# Designing a nanobody against the chaperone PqqD: a review of substitutions at the interface

The surface covered here is a greasy patch with charged edges. Helices and neighboring strands of the target supply leucine, isoleucine, valine, alanine and aromatic side chains, loops add prolines and an asparagine, and arginines and glutamates sit among them. The target is the pyrroloquinoline quinone biosynthesis peptide chaperone PqqD from Actinomadura, and the binder is a nanobody. Both the structures and the outcomes below are computed by a prediction model, not measured, and may not reflect real binding.

Target sequence: MGDHPGRPGQGAGRAGLQVRRAVVAAGRGRARLRAEVNAAEWRPRIRRGIVLRWDGVRESDILLMPERVVVLNPQAGQILRLCDGTRTAADISTILAERFPNAPVATEVPTFLRRIQDQGWFA

Starting nanobody: EVQLVESGGGLVQAGESLRLSCAASGSISIFYTMGWYRQPPGKQREGVAAITSDGSIKYAESVKGRFAISKANAKNTVYLQMNSLRPEDTAVYYCKVQDFPDSYWGQGTQVTVSS

Residues are numbered sequentially along each chain as shown. Each mutant is compared with the incumbent, meaning the best design up to that point.

The starting nanobody uses all three of its binding loops (CDRs). In CDR1, Ile30 and Phe31 lie against the target's Phe100 and Glu108, while Tyr32 and Thr33 hydrogen-bond to Gln75, Tyr32 through its backbone. In CDR2, Thr52 touches Pro74 and Gln75, Ser53 hydrogen-bonds to Gln75, and Asp54 and Lys58 form salt bridges with Arg99 and Glu59. In CDR3, Phe100 lies among Val70, Leu72, Ala76, Phe112, Ile116 and Trp121, flanked by Asp99 and Asp102, which both pair with Arg115.

## 1. S53G

The substitution S53G, in CDR2, gives a mutant far less likely to bind, by the model. In the incumbent, Ser53 hydrogen-bonds to the target's Gln75. Glycine has no side chain to offer that polar partner, and the model no longer places the nanobody with confidence. The lost hydrogen bond, along with glycine's extra backbone freedom, may be the cause.

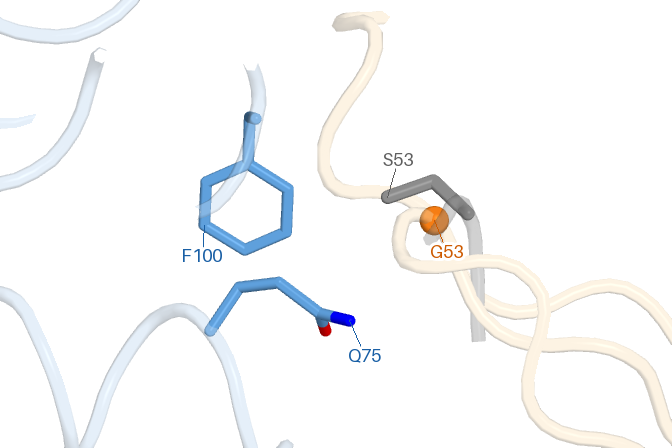
Close-up of S53G, with the old side chain in gray, the new one in orange and the target's Gln75 and Phe100 in blue. These views use one predicted model apiece and draw its polar contacts as dashes; only those that persist from model to model count as bonds in the text.

## 2. Y32T

With Y32T, in CDR1, the modelled complex becomes far less likely to bind. Tyr32 reaches Gln75 of the target through its backbone, a bond that threonine could in principle also make. Yet the predicted placement becomes unreliable. The listed contact doesn't explain this; perhaps the large aromatic ring helps hold the loop in shape.

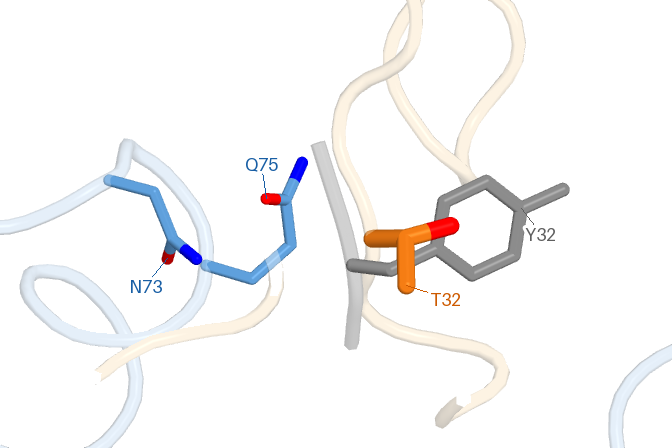
Close-up of Y32T beside the target's Asn73 and Gln75.

## 3. G26P

G26P, at the start of CDR1, leaves the nanobody far less likely to bind, by the model. Gly26 has no steady contact with the target, so no lost interaction accounts for the result. Proline is much more rigid than glycine, and it may disturb the loop that carries Phe31 and its neighbors. Whatever the cause, no dependable complex is predicted.

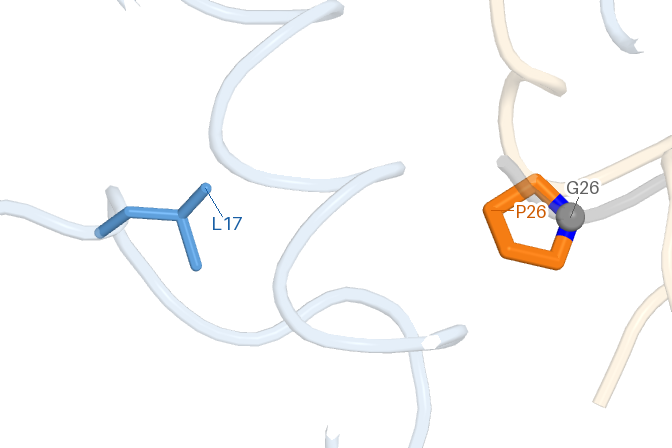
Close-up of G26P, with the target's Leu17 shown.

## 4. F100W

Enlarging the central CDR3 aromatic with F100W makes binding far less likely, by the model. Phe100 touches Val70, Leu72, Ala76, Phe112, Ile116 and Trp121 of the target, and its backbone hydrogen-bonds to Arg115. Tryptophan is also aromatic and greasy, so the chemistry is similar but the side chain is bulkier. The model can't settle on a placement for it, possibly because the site has too little room.

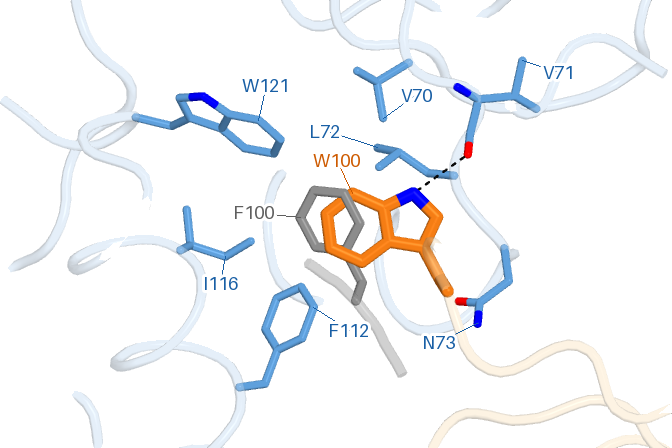
Close-up of F100W among the target's Val70, Val71, Leu72, Asn73, Phe112, Ile116 and Trp121.

## 5. S56W

S56W, in CDR2, produces a mutant far more likely to bind, by the model, and it becomes the incumbent. Ser56 makes no steady contact with the target, whereas Trp56 lies against Pro74. The nanobody also shifts, bringing Thr33 onto Pro74 and giving up the backbone hydrogen bond from Gln98 to Asn73. A broad aromatic ring against a proline is a favorable greasy pairing, which probably contributes to the predicted gain.

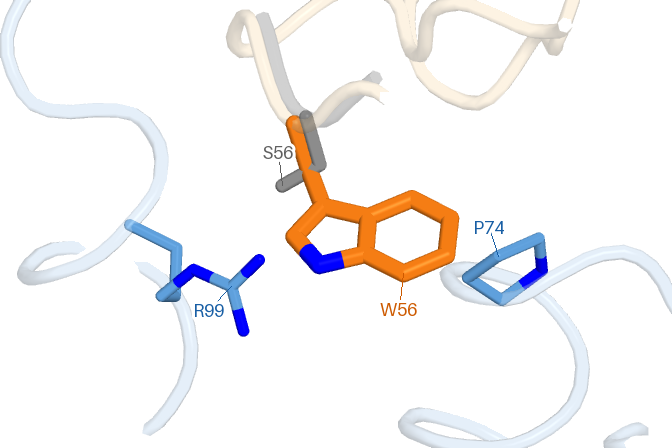
Close-up of S56W near the target's Pro74 and Arg99.

## 6. T33S

The model rates T33S, in CDR1, as less likely to bind, so the design with Trp56 remains the incumbent. There, Thr33 hydrogen-bonds to the target's Asn73 and Gln75 and rests against Asn73 and Pro74. Ser33 keeps the hydroxyl but loses the methyl group, and only a faint contact with Asn73 survives. The nanobody shifts, and Gln98 regains its backbone hydrogen bond to Asn73, which doesn't make up the difference. The missing methyl may weaken the hold on Pro74.

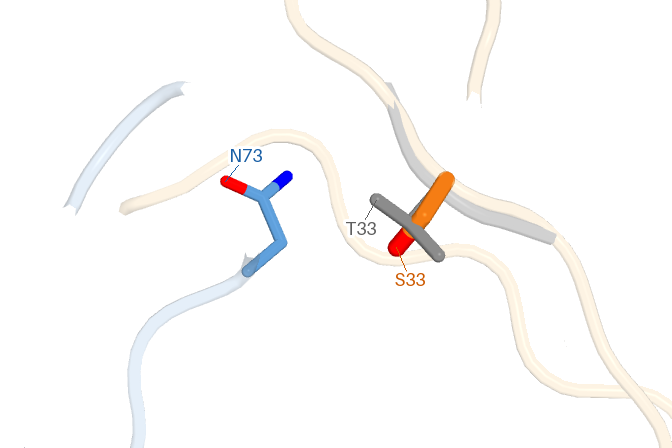
Close-up of T33S at the target's Asn73, with the old binder laid onto the new pose.

## 7. T52S

T52S makes the same small trim in CDR2, and the mutant is far less likely to bind, by the model. Thr52 sits against the target's Pro74 and Gln75. Serine is similarly polar but lacks the methyl group, and the predicted complex loses its definition. Less greasy contact with Pro74 is a plausible reason, though the size of the drop is more than such a small change readily explains.

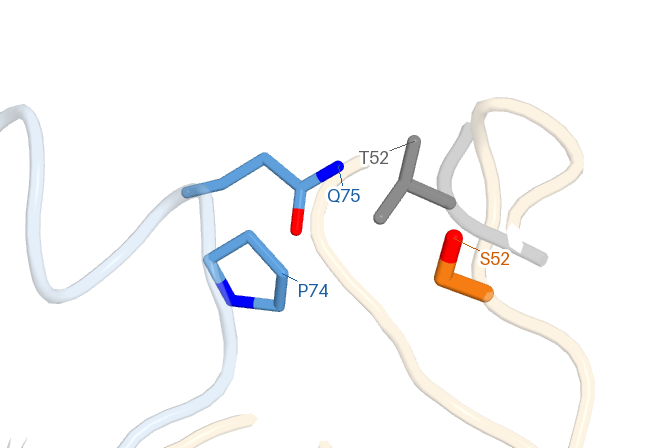
Close-up of T52S beside the target's Pro74 and Gln75.

## 8. I30Y

I30Y, in CDR1, is more likely to bind, by the model, and is carried forward alongside Trp56 as the new incumbent. Ile30 touches Phe100, Ala103, Val105 and Glu108 of the target. Tyr30 gives up Val105 but adds Asn102 and Pro104, and the backbone hydrogen bond to Glu108 stays. Next to it, Phe31 loses Leu96 and Phe112. The larger aromatic side chain probably helps by covering more of the loop around Ala103.

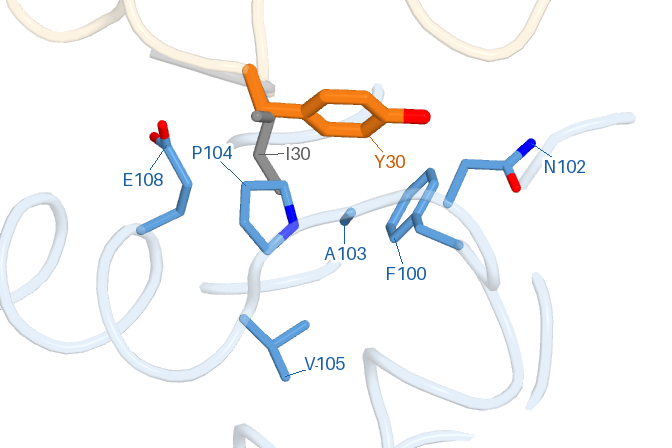
Close-up of I30Y, with the target's Phe100, Asn102, Ala103, Pro104, Val105 and Glu108.

## 9. F100L

F100L, in CDR3, is about as likely to bind as the incumbent, by the model, so the incumbent stays. Phe100 touches six greasy target residues, while Leu100 keeps only Phe112. The nanobody shifts and finds other contacts: a backbone hydrogen bond from Leu100 to Arg115, Phe31 against Phe112, and a hydrogen bond from Tyr37 to the backbone of the target's Met1. Tyr32 trades its backbone bond to Gln75 for one to Asn73. These gains may offset the smaller greasy contact.

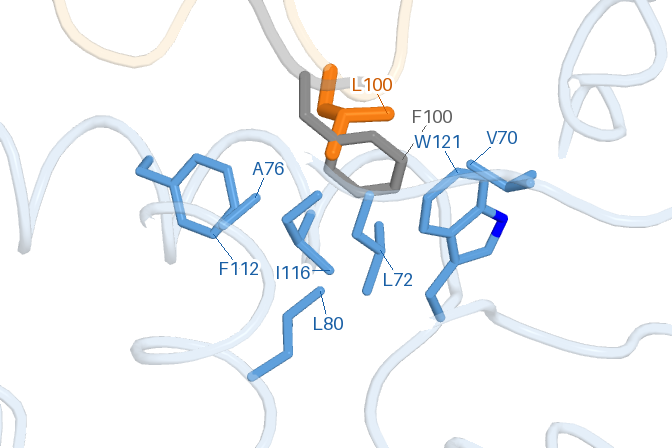
Close-up of F100L among the target's Val70, Leu72, Ala76, Leu80, Phe112, Ile116 and Trp121.

## 10. Y30T

Y30T replaces the CDR1 tyrosine with a small polar residue, and the mutant is far less likely to bind, by the model. Tyr30 covers Phe100, Asn102, Ala103, Pro104 and Glu108 of the target. Threonine is too small to cover the same area, and no trustworthy placement emerges. The starting isoleucine, also smaller than tyrosine but greasy, does give a confident complex, so the loss of greasy surface may matter here.

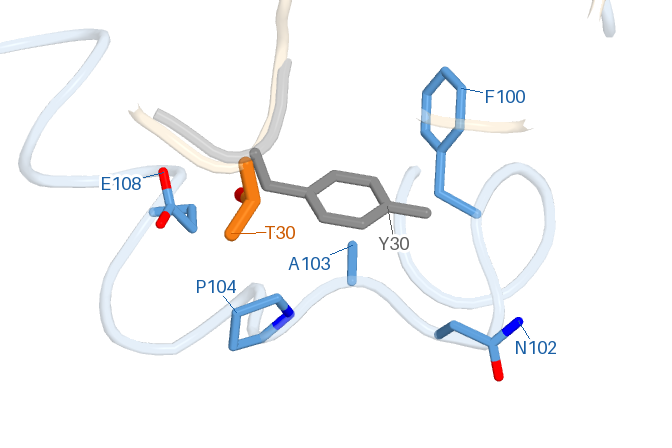
Close-up of Y30T laid onto the earlier design's pose, with the target's Phe100, Asn102, Ala103, Pro104 and Glu108.

## 11. T52R

T52R puts a long, positively charged side chain in CDR2, and the result is far less likely to bind, by the model. Thr52 is a compact residue resting on the target's Pro74 and Gln75. Arginine needs much more space and brings a charge close to the target's own Arg99. Crowding, repulsion or both could explain why the model loses confidence in the complex.

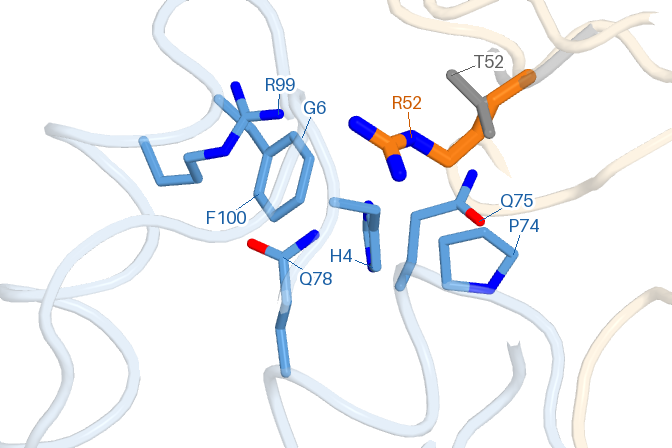
Close-up of T52R laid onto the earlier design's pose, with the target's His4, Gly6, Pro74, Gln75, Gln78, Arg99 and Phe100.

## 12. F31L

F31L, in CDR1, is far less likely to bind than the incumbent, by the model. Phe31 lies against Gln75, Ile79, Phe100, Ala103, Glu108 and Val109 of the target, and its backbone hydrogen-bonds to Asn73. Leucine stays greasy but has no aromatic ring, and the predicted arrangement falls apart. The flat ring may fill this site in a way leucine cannot.

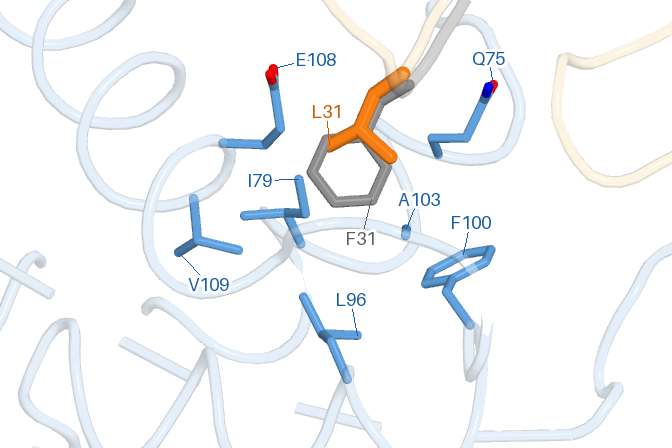
Close-up of F31L among the target's Gln75, Ile79, Leu96, Phe100, Ala103, Glu108 and Val109.

## 13. D54Y

D54Y, in CDR2, yields a mutant less likely to bind, by the model. Asp54 forms a salt bridge with the target's Arg99 and touches Phe100. Tyr54 keeps Phe100, adds Gln75 and hydrogen-bonds to Gln78, but it has no negative charge to pair with Arg99. Losing that charge pairing probably costs more than the new contacts return.

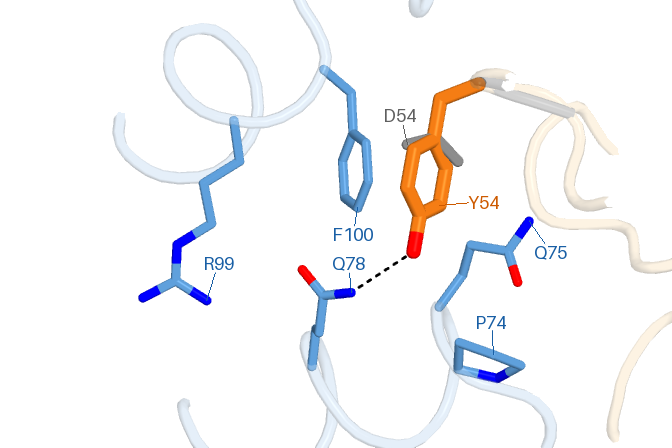
Close-up of D54Y, with the target's Pro74, Gln75, Gln78, Arg99 and Phe100.

## 14. S53I

S53I is far less likely to bind, by the model. Ser53 hydrogen-bonds to the target's Gln75, whereas Ile53 makes only slight contact there. The nanobody shifts, and Phe31 loses its backbone bond to Asn73 and its contact with Val109, while Thr33 leaves Pro74. New hydrogen bonds from Lys58 to the backbone of the target's Arg58, and from Gln98 to Val71 and Asn73, don't rescue the prediction. A greasy side chain cannot replace serine's polar link to Gln75.

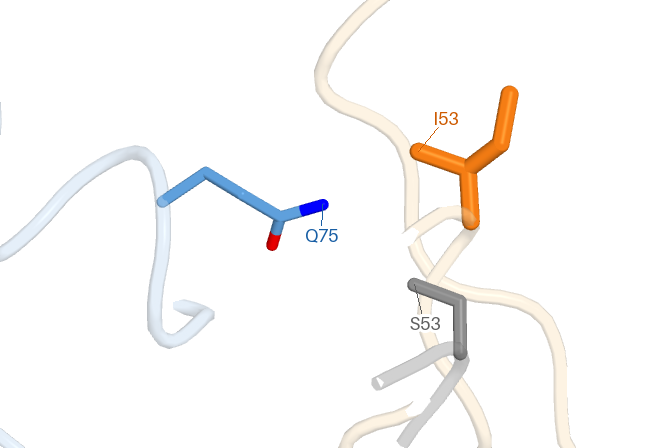
Close-up of S53I at the target's Gln75.

## 15. Y32N

Y32N, in CDR1, leaves the design far less likely to bind, by the model. The backbone hydrogen bond from Tyr32 to Gln75 disappears, and Asn32 only grazes Asn73 and Gln75. Thr33 and Ser53 also lose their hydrogen bonds to Gln75, and Thr33 leaves Pro74. Asp54 and Lys58 pick up new hydrogen bonds, to Gln75 and to the backbone of the target's Arg58. As with threonine here, the missing aromatic ring may leave the loop less well supported.

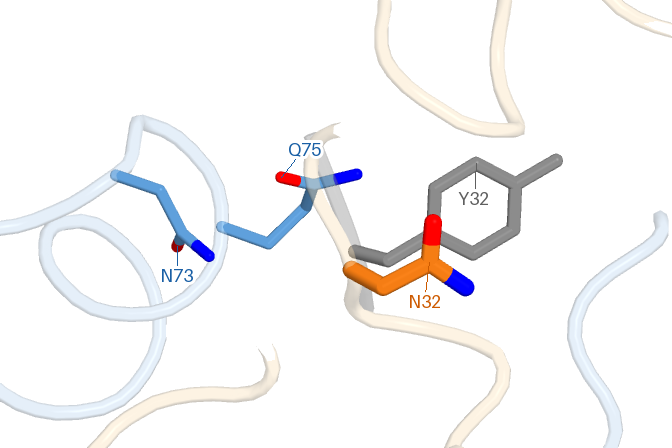
Close-up of Y32N beside the target's Asn73 and Gln75.

## 16. F100I

F100I, in CDR3, is less likely to bind, by the model. Ile100 keeps Leu72 and Phe112 but loses Val70, Ala76, Ile116 and Trp121. It gains a backbone hydrogen bond to Arg115, and Phe31 moves onto Phe112, much as with leucine at this position. Reduced greasy contact may contribute, but the contacts don't explain why isoleucine fares worse than leucine.

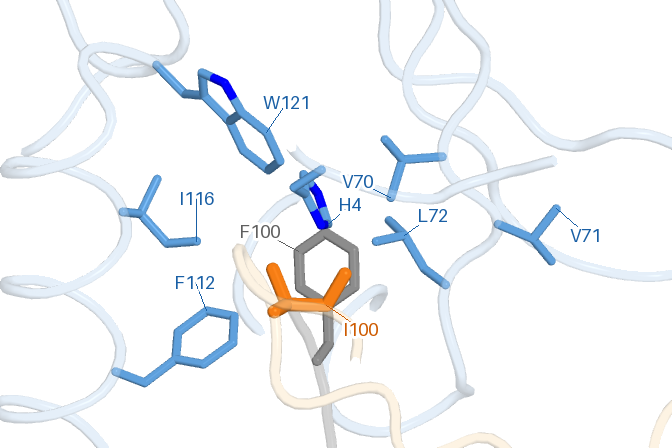
Close-up of F100I, with the target's His4, Val70, Val71, Leu72, Phe112, Ile116 and Trp121.

## 17. T52F

T52F places a large aromatic in CDR2, and the mutant is far less likely to bind, by the model. Thr52 rests on Pro74 and Gln75 of the target. Phenylalanine might be expected to suit a proline, yet no convincing complex is predicted. Its bulk may be too much for a spot that threonine fills.

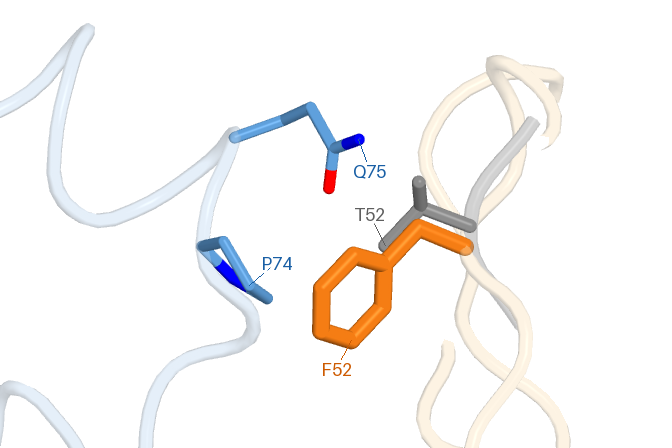
Close-up of T52F beside the target's Pro74 and Gln75.

## The final design

The overall best is the incumbent from I30Y, which carries S56W + I30Y. It is far more likely to bind than the starting nanobody, by the model, and its predicted interface is confident.

Final nanobody: EVQLVESGGGLVQAGESLRLSCAASGSISYFYTMGWYRQPPGKQREGVAAITSDGWIKYAESVKGRFAISKANAKNTVYLQMNSLRPEDTAVYYCKVQDFPDSYWGQGTQVTVSS

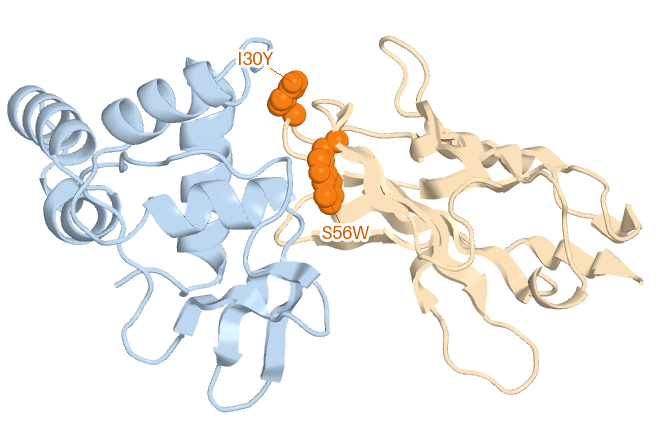
The whole final complex, with the target in pale blue, the binder in pale orange and the side chains that differ from the start as orange spheres.

## What this target wants from a binder

The predictions favor a greasy core with polar and charged contacts around it. In CDR1, they favor a large aromatic at position 30, facing the loop around the target's Ala103; isoleucine is workable there and threonine is not. Phenylalanine is favored at 31, where leucine fails, and tyrosine at 32, where both threonine and asparagine fail even though the direct bond comes from the backbone.

Around the target's Pro74 and Gln75, fit appears to be strict. Threonine is favored at 33 over serine, and at 52 over serine, arginine and phenylalanine. Serine is favored at 53 over glycine and isoleucine. Tryptophan at 56 adds contact with Pro74, though its predicted benefit arrives with a shift of the whole nanobody, so that contact may not be the only cause.

Charge matters at the edges. Aspartate at 54, facing Arg99, is favored over tyrosine. Asp99 and Asp102 pair with Arg115, and Lys58 with Glu59; these went untested, but their contacts argue for keeping them.

In CDR3, phenylalanine at 100 suits the greasy pocket, leucine does about as well, isoleucine is weaker and tryptophan fails. Finally, the predictions advise against proline at position 26, a reminder that a residue without steady target contacts can still matter.